Side-chain substitutions in a minibinder for a Coriobacteriia phosphoesterase

A tyrosine, followed in its loop by a proline and an arginine, is the landmark of the site considered here on a phosphoesterase from Coriobacteriia. The site is built from loops that mix aromatic rings with polar and charged groups, and the binder is a helical miniprotein of 72 residues. Every structure and binding outcome described here comes from computational prediction, and none has been measured.

Target sequence: MALVRFDVISDTHGYLSSELLEALQGANYIVHAGDITSNADYQTLQKIAPVKLCLGNNDFCYNYGPMVKKKIIFFAAGLKWQVCHYRERLDLVKCNIAICGHTHKPLLQRDEWTNTLVMNPGSPTYPRGREGATMGRIIVDEEAAQVVSAEIISLSSLEVLFSCK

Starting binder sequence: GRAALERVLRELERVYRRFLRRAEGPQAEALIRRYEMLSARLEQGDLSEEEYEELRDVARDLMANLRYYMRQ

Two binder helices face the site. From helix 2, Pro26 and Gln27 rest against target Tyr15, Gln27 and Leu31 meet target Tyr126, and Ala30 lies over target Gly14. Further along, Arg34 reaches target His13, Thr37 and Asn58, Met37 touches target Cys61, and Arg41 leans on target Phe60. From helix 3, Leu55 and Val58 also meet target Phe60, Asp61 and Asn65 make polar contacts, and Tyr68 covers target Tyr126 and Pro127.

Each round makes one substitution in the best binder so far, called the incumbent, and compares the variant with it.

1. The Pro26Met variant's predicted affinity for the target decreases sharply. In the incumbent, this helix 2 proline sets its compact ring against target Tyr15. With methionine, the binder cannot be placed reliably on the target, so there are no new contacts to examine. A long, flexible side chain may fit this spot poorly, although that is only an inference. The starting design remains the incumbent.

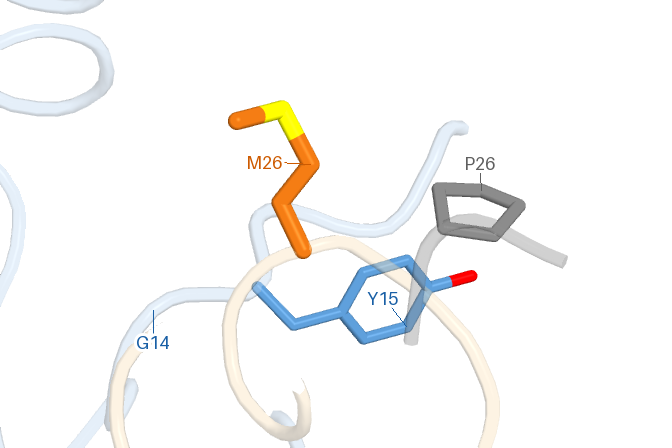
Pro26Met laid onto the earlier design's pose near target Gly14 and Tyr15, with the old side chain in gray, the new one in orange and target residues in blue. Dashes in these pictures mark polar contacts in a single prediction; the text follows the consensus of the predictions, so the two can differ.

2. For the Ala64Trp variant, the computed strength of binding grows. Alanine at this helix 3 position only grazes target Arg128, whereas tryptophan lies against it. A broad aromatic ring is a good partner for the flat, positively charged end of an arginine. The new contact apparently outweighs the loss of the hydrogen bonds that binder Asp61 and Asn65 made with the same arginine. The variant becomes the incumbent, and Trp64 is carried forward.

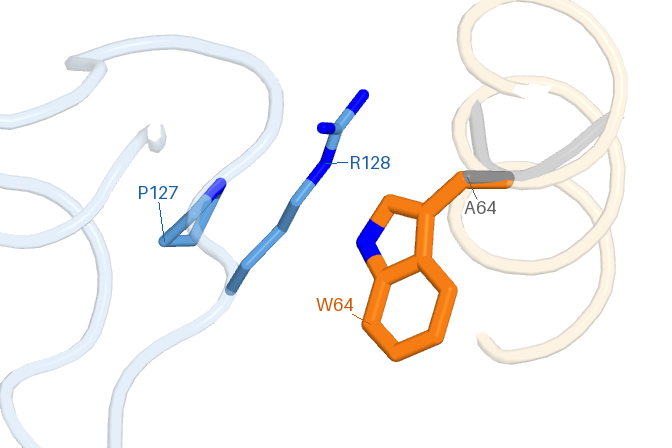
Ala64Trp beside target Pro127 and Arg128.

3. With Asp61Glu, predicted binding goes down. Asp61, on helix 3, hydrogen-bonds to target Asn57 and Asn58 and forms a salt bridge with target Arg128, while sitting near the like charge of target Asp35. Glutamate, longer by one methylene group, keeps the hydrogen bonds and the unfavorable neighbor but loses the salt bridge, which probably leaves the repulsion less well compensated. Elsewhere, binder Arg34 settles against target His13 and binder Met37 parts from target Tyr62. Asp61 stays.

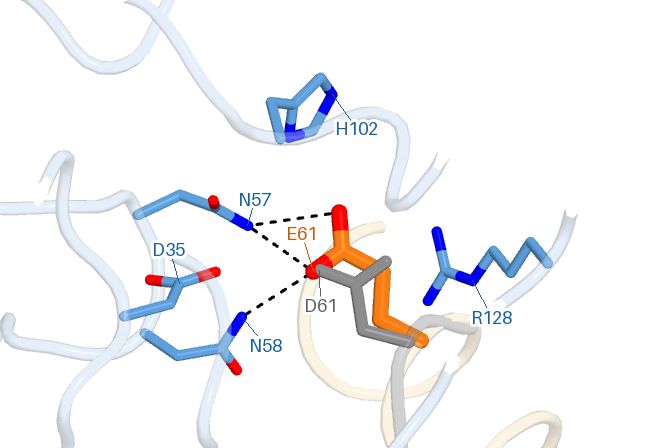
Asp61Glu among target Asp35, Asn57, Asn58, His102 and Arg128.

4. With Val58Ile in place, the binder is expected to bind the target less well. Valine on helix 3 sits against target Asn58 and Phe60, and isoleucine extends that contact to target Asn57. Binder Arg34 also gains contact with target His13, and binder Asn65 recovers its hydrogen bond to target Arg128. These gains do not explain the decline, a reminder that more contact need not mean a better design. The incumbent keeps valine.

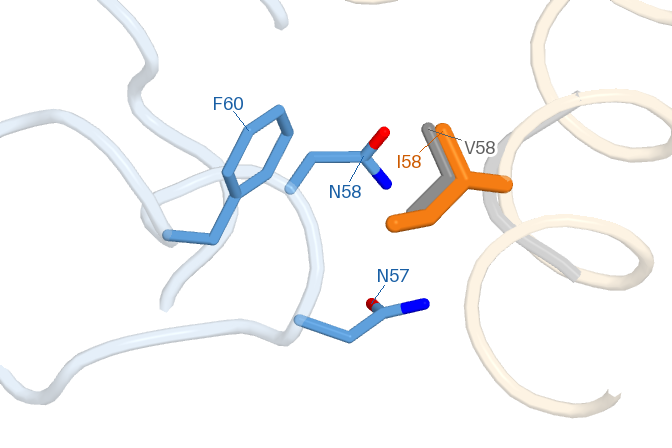
Val58Ile with target Asn57, Asn58 and Phe60.

5. With Arg34Asn introduced, the modelled affinity of the binder for the target rises. The long arginine on helix 2 lies along target Thr37 and hydrogen-bonds to target Asn58, including its backbone. The shorter asparagine bonds instead to Thr37 and to the backbone of target His13. Binder Asn65 regains its hydrogen bond to target Arg128, while binder Met37 loses touch with target Tyr62. One reading is that a neutral side chain suits this position better than a flexible, charged one that is costly to draw out of water. Asn34 joins Trp64 in the new incumbent.

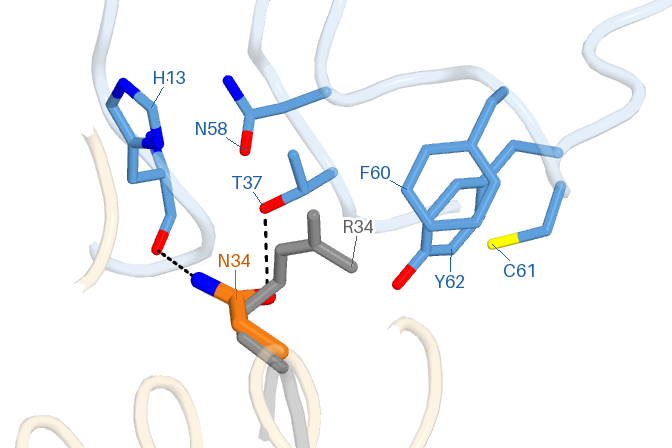
Arg34Asn among target His13, Thr37, Asn58, Phe60, Cys61 and Tyr62.

6. Gln27Trp is predicted to leave complex formation essentially unaffected. Glutamine on helix 2 contacts target Tyr15 and Tyr126 and hydrogen-bonds to the latter. Tryptophan, whose ring nitrogen can also donate a hydrogen bond, preserves these interactions and reaches target Thr125 as well. There appears to be room for a large ring here, but no clear reward for it. Gln27 is retained.

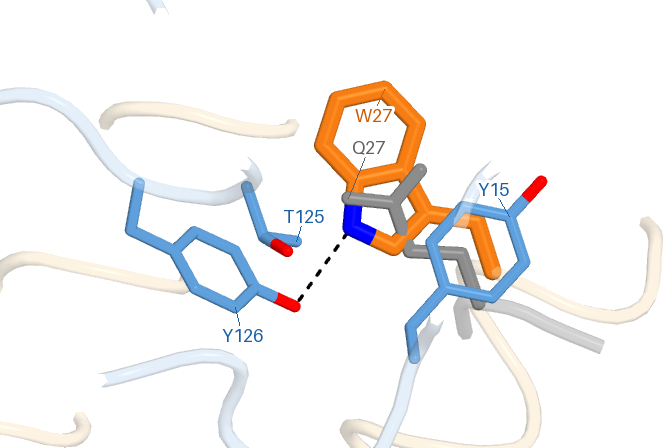
Gln27Trp beside target Tyr15, Thr125 and Tyr126.

7. The Trp64His variant's computed affinity for the target is maintained. Histidine lies against target Arg128 just as tryptophan does. Taken with round 2, this suggests that the position benefits from a flat ring that reaches the arginine, and that the full size of an indole is unnecessary. Because the variant only matches the incumbent, Trp64 stays.

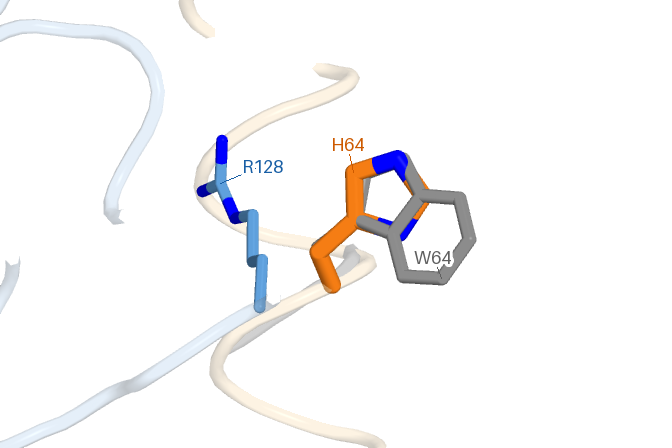
Trp64His next to target Arg128.

8. For the Pro26Val variant, the predicted strength of binding persists. Valine takes over proline's contact with target Tyr15. The two residues are similar in size and both nonpolar, so the result with methionine in round 1 is unlikely to reflect a need for proline itself. Compactness is the more plausible requirement. The incumbent keeps Pro26.

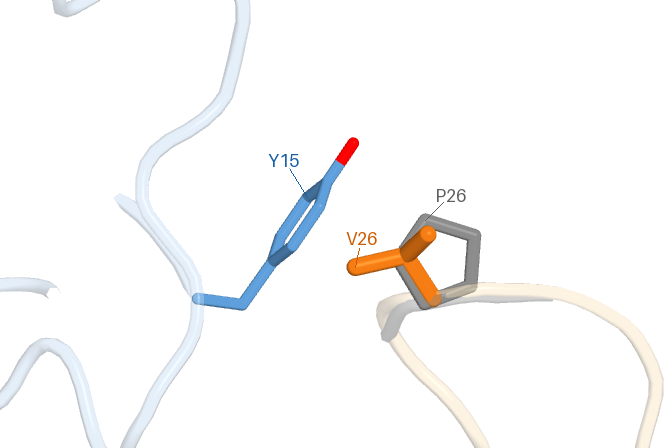
Pro26Val next to target Tyr15.

9. With Met37Ile, modelled binding stays put. Methionine on helix 2 touches target Cys61, and the branched isoleucine spreads across target Phe60, Cys61 and Tyr62. At the same time, binder Asn34 loses its hydrogen bond to target Thr37. The gain and the loss may cancel, or neither may matter much. The substitution is not carried forward.

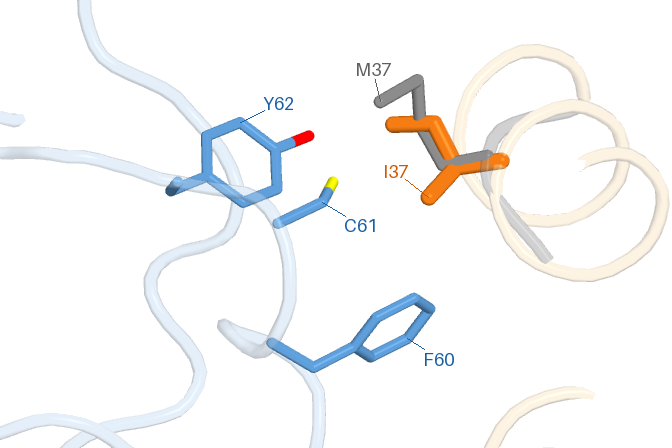
Met37Ile with target Phe60, Cys61 and Tyr62.

10. With Met37Ser in place, the binder is expected to bind the target about as well as before. The small, polar serine gives up methionine's packing against target Cys61 and only brushes that residue and its neighbors Phe60 and Tyr62. Since neither widening nor shrinking this contact shifts the outcome, binder position 37 probably contributes little. Met37 remains.

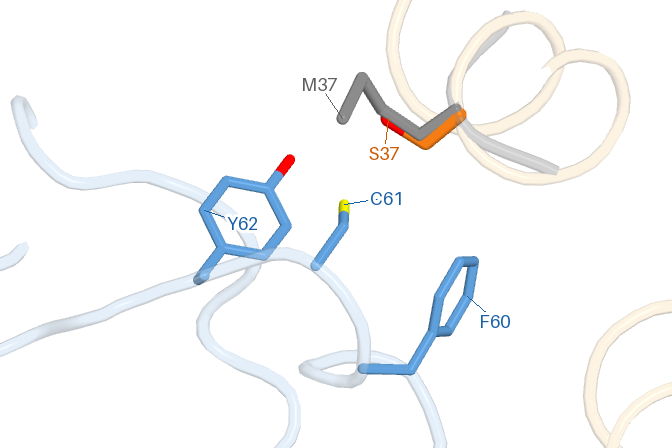
Met37Ser with target Phe60, Cys61 and Tyr62.

11. With Tyr68His introduced, the binder's predicted affinity holds steady. Either ring, projecting from helix 3, rests against target Tyr126 and Pro127. Aromatic faces commonly pair well with both tyrosine and proline, and the smaller imidazole seems to supply enough surface for the purpose. The incumbent retains Tyr68.

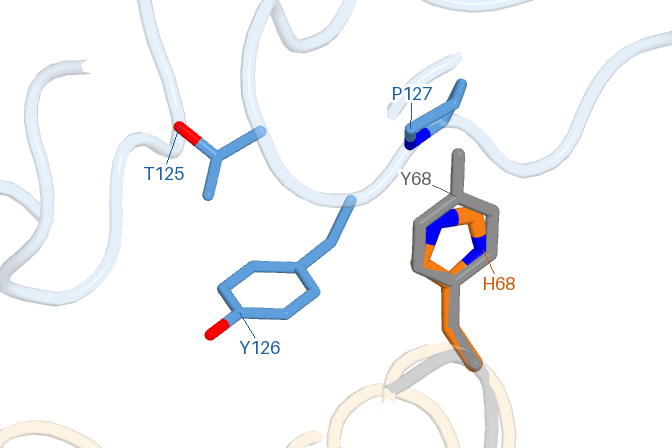
Tyr68His beside target Thr125, Tyr126 and Pro127.

12. Asn34Phe likely leaves complex formation unaffected, according to the prediction. Phenylalanine cannot make asparagine's hydrogen bonds to target Thr37 and the His13 backbone, and instead fits against target Thr37, Asn58 and Phe60. Binder Met37 also gains contact with target Phe60 and Tyr62. Packing can apparently stand in for hydrogen bonding here. That two such different neutral residues serve equally suggests that round 5 owed much to the removal of arginine. Asn34 is kept.

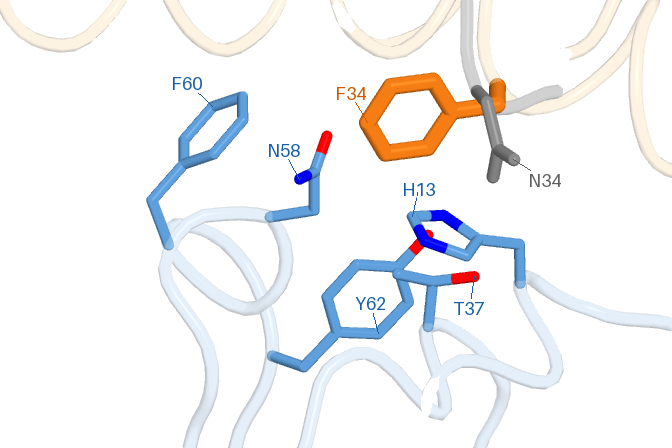
Asn34Phe among target His13, Thr37, Asn58, Phe60 and Tyr62.

13. The Gln27Asn variant's modelled affinity for the target is maintained. The shorter amide still touches target Tyr15 and hydrogen-bonds to target Tyr126, although it no longer nestles against the latter. Binder Arg33 adds a hydrogen bond to the backbone of target Gly14. Glutamine, tryptophan and asparagine all share the Tyr15 contact and the Tyr126 hydrogen bond, which may be why they fare alike. Gln27 stays.

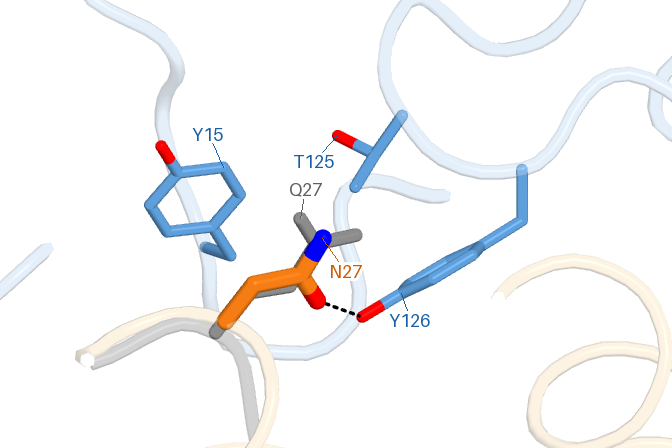
Gln27Asn beside target Tyr15, Thr125 and Tyr126.

14. For the Ala30Leu variant, the computed strength of binding shrinks greatly. Leucine, like alanine, touches target Gly14, but its neighbors on helix 2 suffer: Pro26 comes away from target Tyr15, and Gln27 and Leu31 lose their packing against target Tyr126. Glycine has no side chain and allows a helix to approach closely, so the bulkier leucine probably wedges the surfaces apart. New salt bridges from binder Glu50 and Glu54 to target Lys70, and a contact between binder Met37 and target Tyr62, suggest a shifted binder and do not make up the loss. Ala30 is retained.

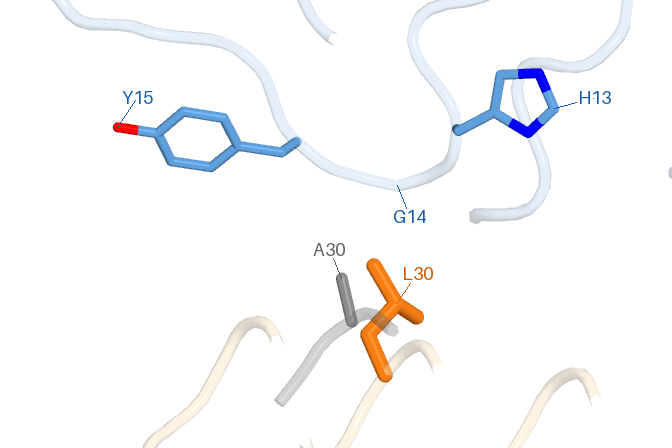
Ala30Leu with target His13, Gly14 and Tyr15.

15. With Val58Ile, now made in the incumbent that carries Asn34, predicted binding stays about where it is. Isoleucine again adds target Asn57 to valine's contacts with target Asn58 and Phe60. The same substitution was unfavorable in round 4, when the binder still had Arg34, so its effect may depend on that residue, though the local contacts do not show how. It helps in neither setting, and Val58 stays.

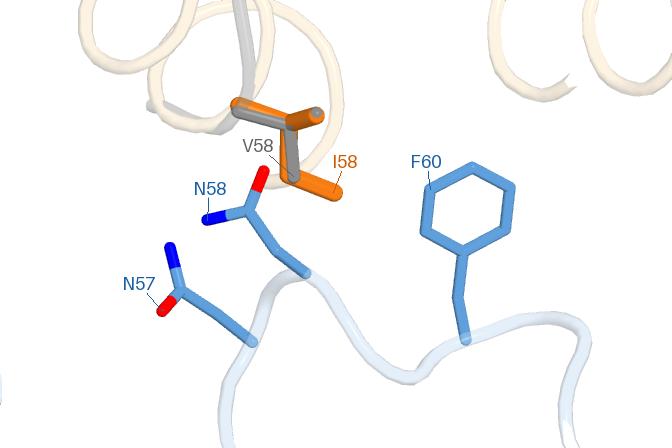
Val58Ile beside target Asn57, Asn58 and Phe60.

16. With Arg41Lys in place, the binder is predicted to bind the target about equally well. Both side chains reach from helix 2 to lie against target Phe60. Each offers an aliphatic stalk and a positive tip, either of which can suit an aromatic ring, so arginine's guanidinium group seems dispensable. The incumbent is unchanged.

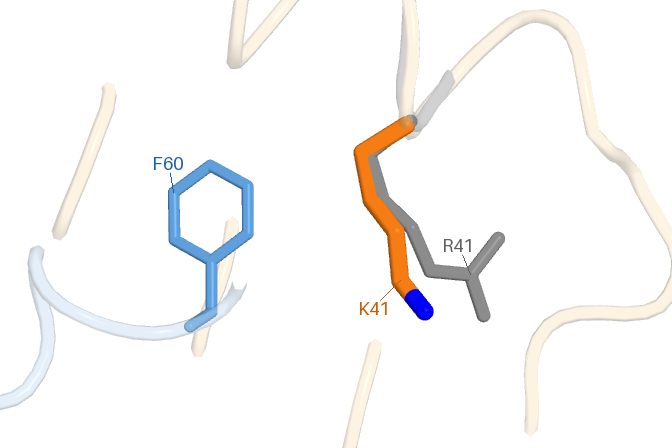
Arg41Lys next to target Phe60.

The best design overall is the Arg34Asn/Ala64Trp variant. It is predicted to bind far better than the starting design, and its interface is modelled with confidence.

Final binder sequence: GRAALERVLRELERVYRRFLRRAEGPQAEALIRNYEMLSARLEQGDLSEEEYEELRDVARDLMWNLRYYMRQ

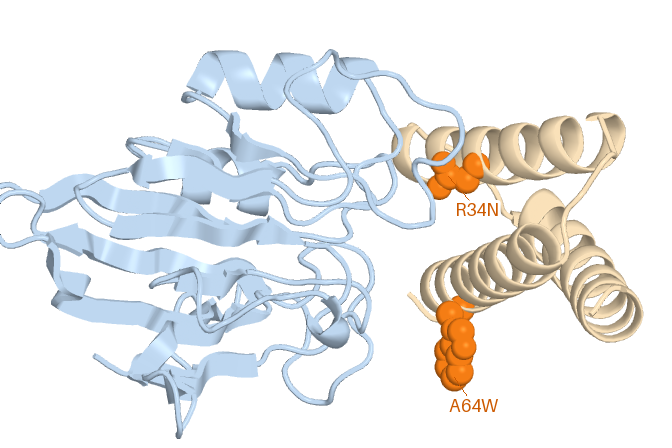
The whole final complex, with the target in pale blue, the binder in pale orange and the side chains that differ from the start as orange spheres.

For this target, the predictions favor a helix 3 that engages the loop from target Tyr126 to Arg128. Binder position 64 does well with a ring, tryptophan or histidine, against the arginine, and position 68 with tyrosine or histidine against target Tyr126 and Pro127. At binder position 61 they prefer aspartate, which forms the salt bridge to target Arg128 that glutamate loses. Binder Asn65, like Leu31 on helix 2, also contacts this loop, but neither position has been varied.

On helix 2, the predictions favor a close fit over target Gly14 and Tyr15, with a small alanine at binder position 30 and a compact proline or valine at 26. Position 27 accepts side chains of quite different sizes, all able to hydrogen-bond to target Tyr126. Position 34 does best with a neutral residue, whether hydrogen-bonding asparagine or aromatic phenylalanine. Position 37 is permissive, and 41 takes arginine or lysine.

The binder substitutions most strongly disfavored are methionine at 26 and leucine at 30, both of which lengthen a compact side chain. The predictions also argue against arginine at 34 and glutamate at 61, and give no reason to enlarge valine to isoleucine at 58.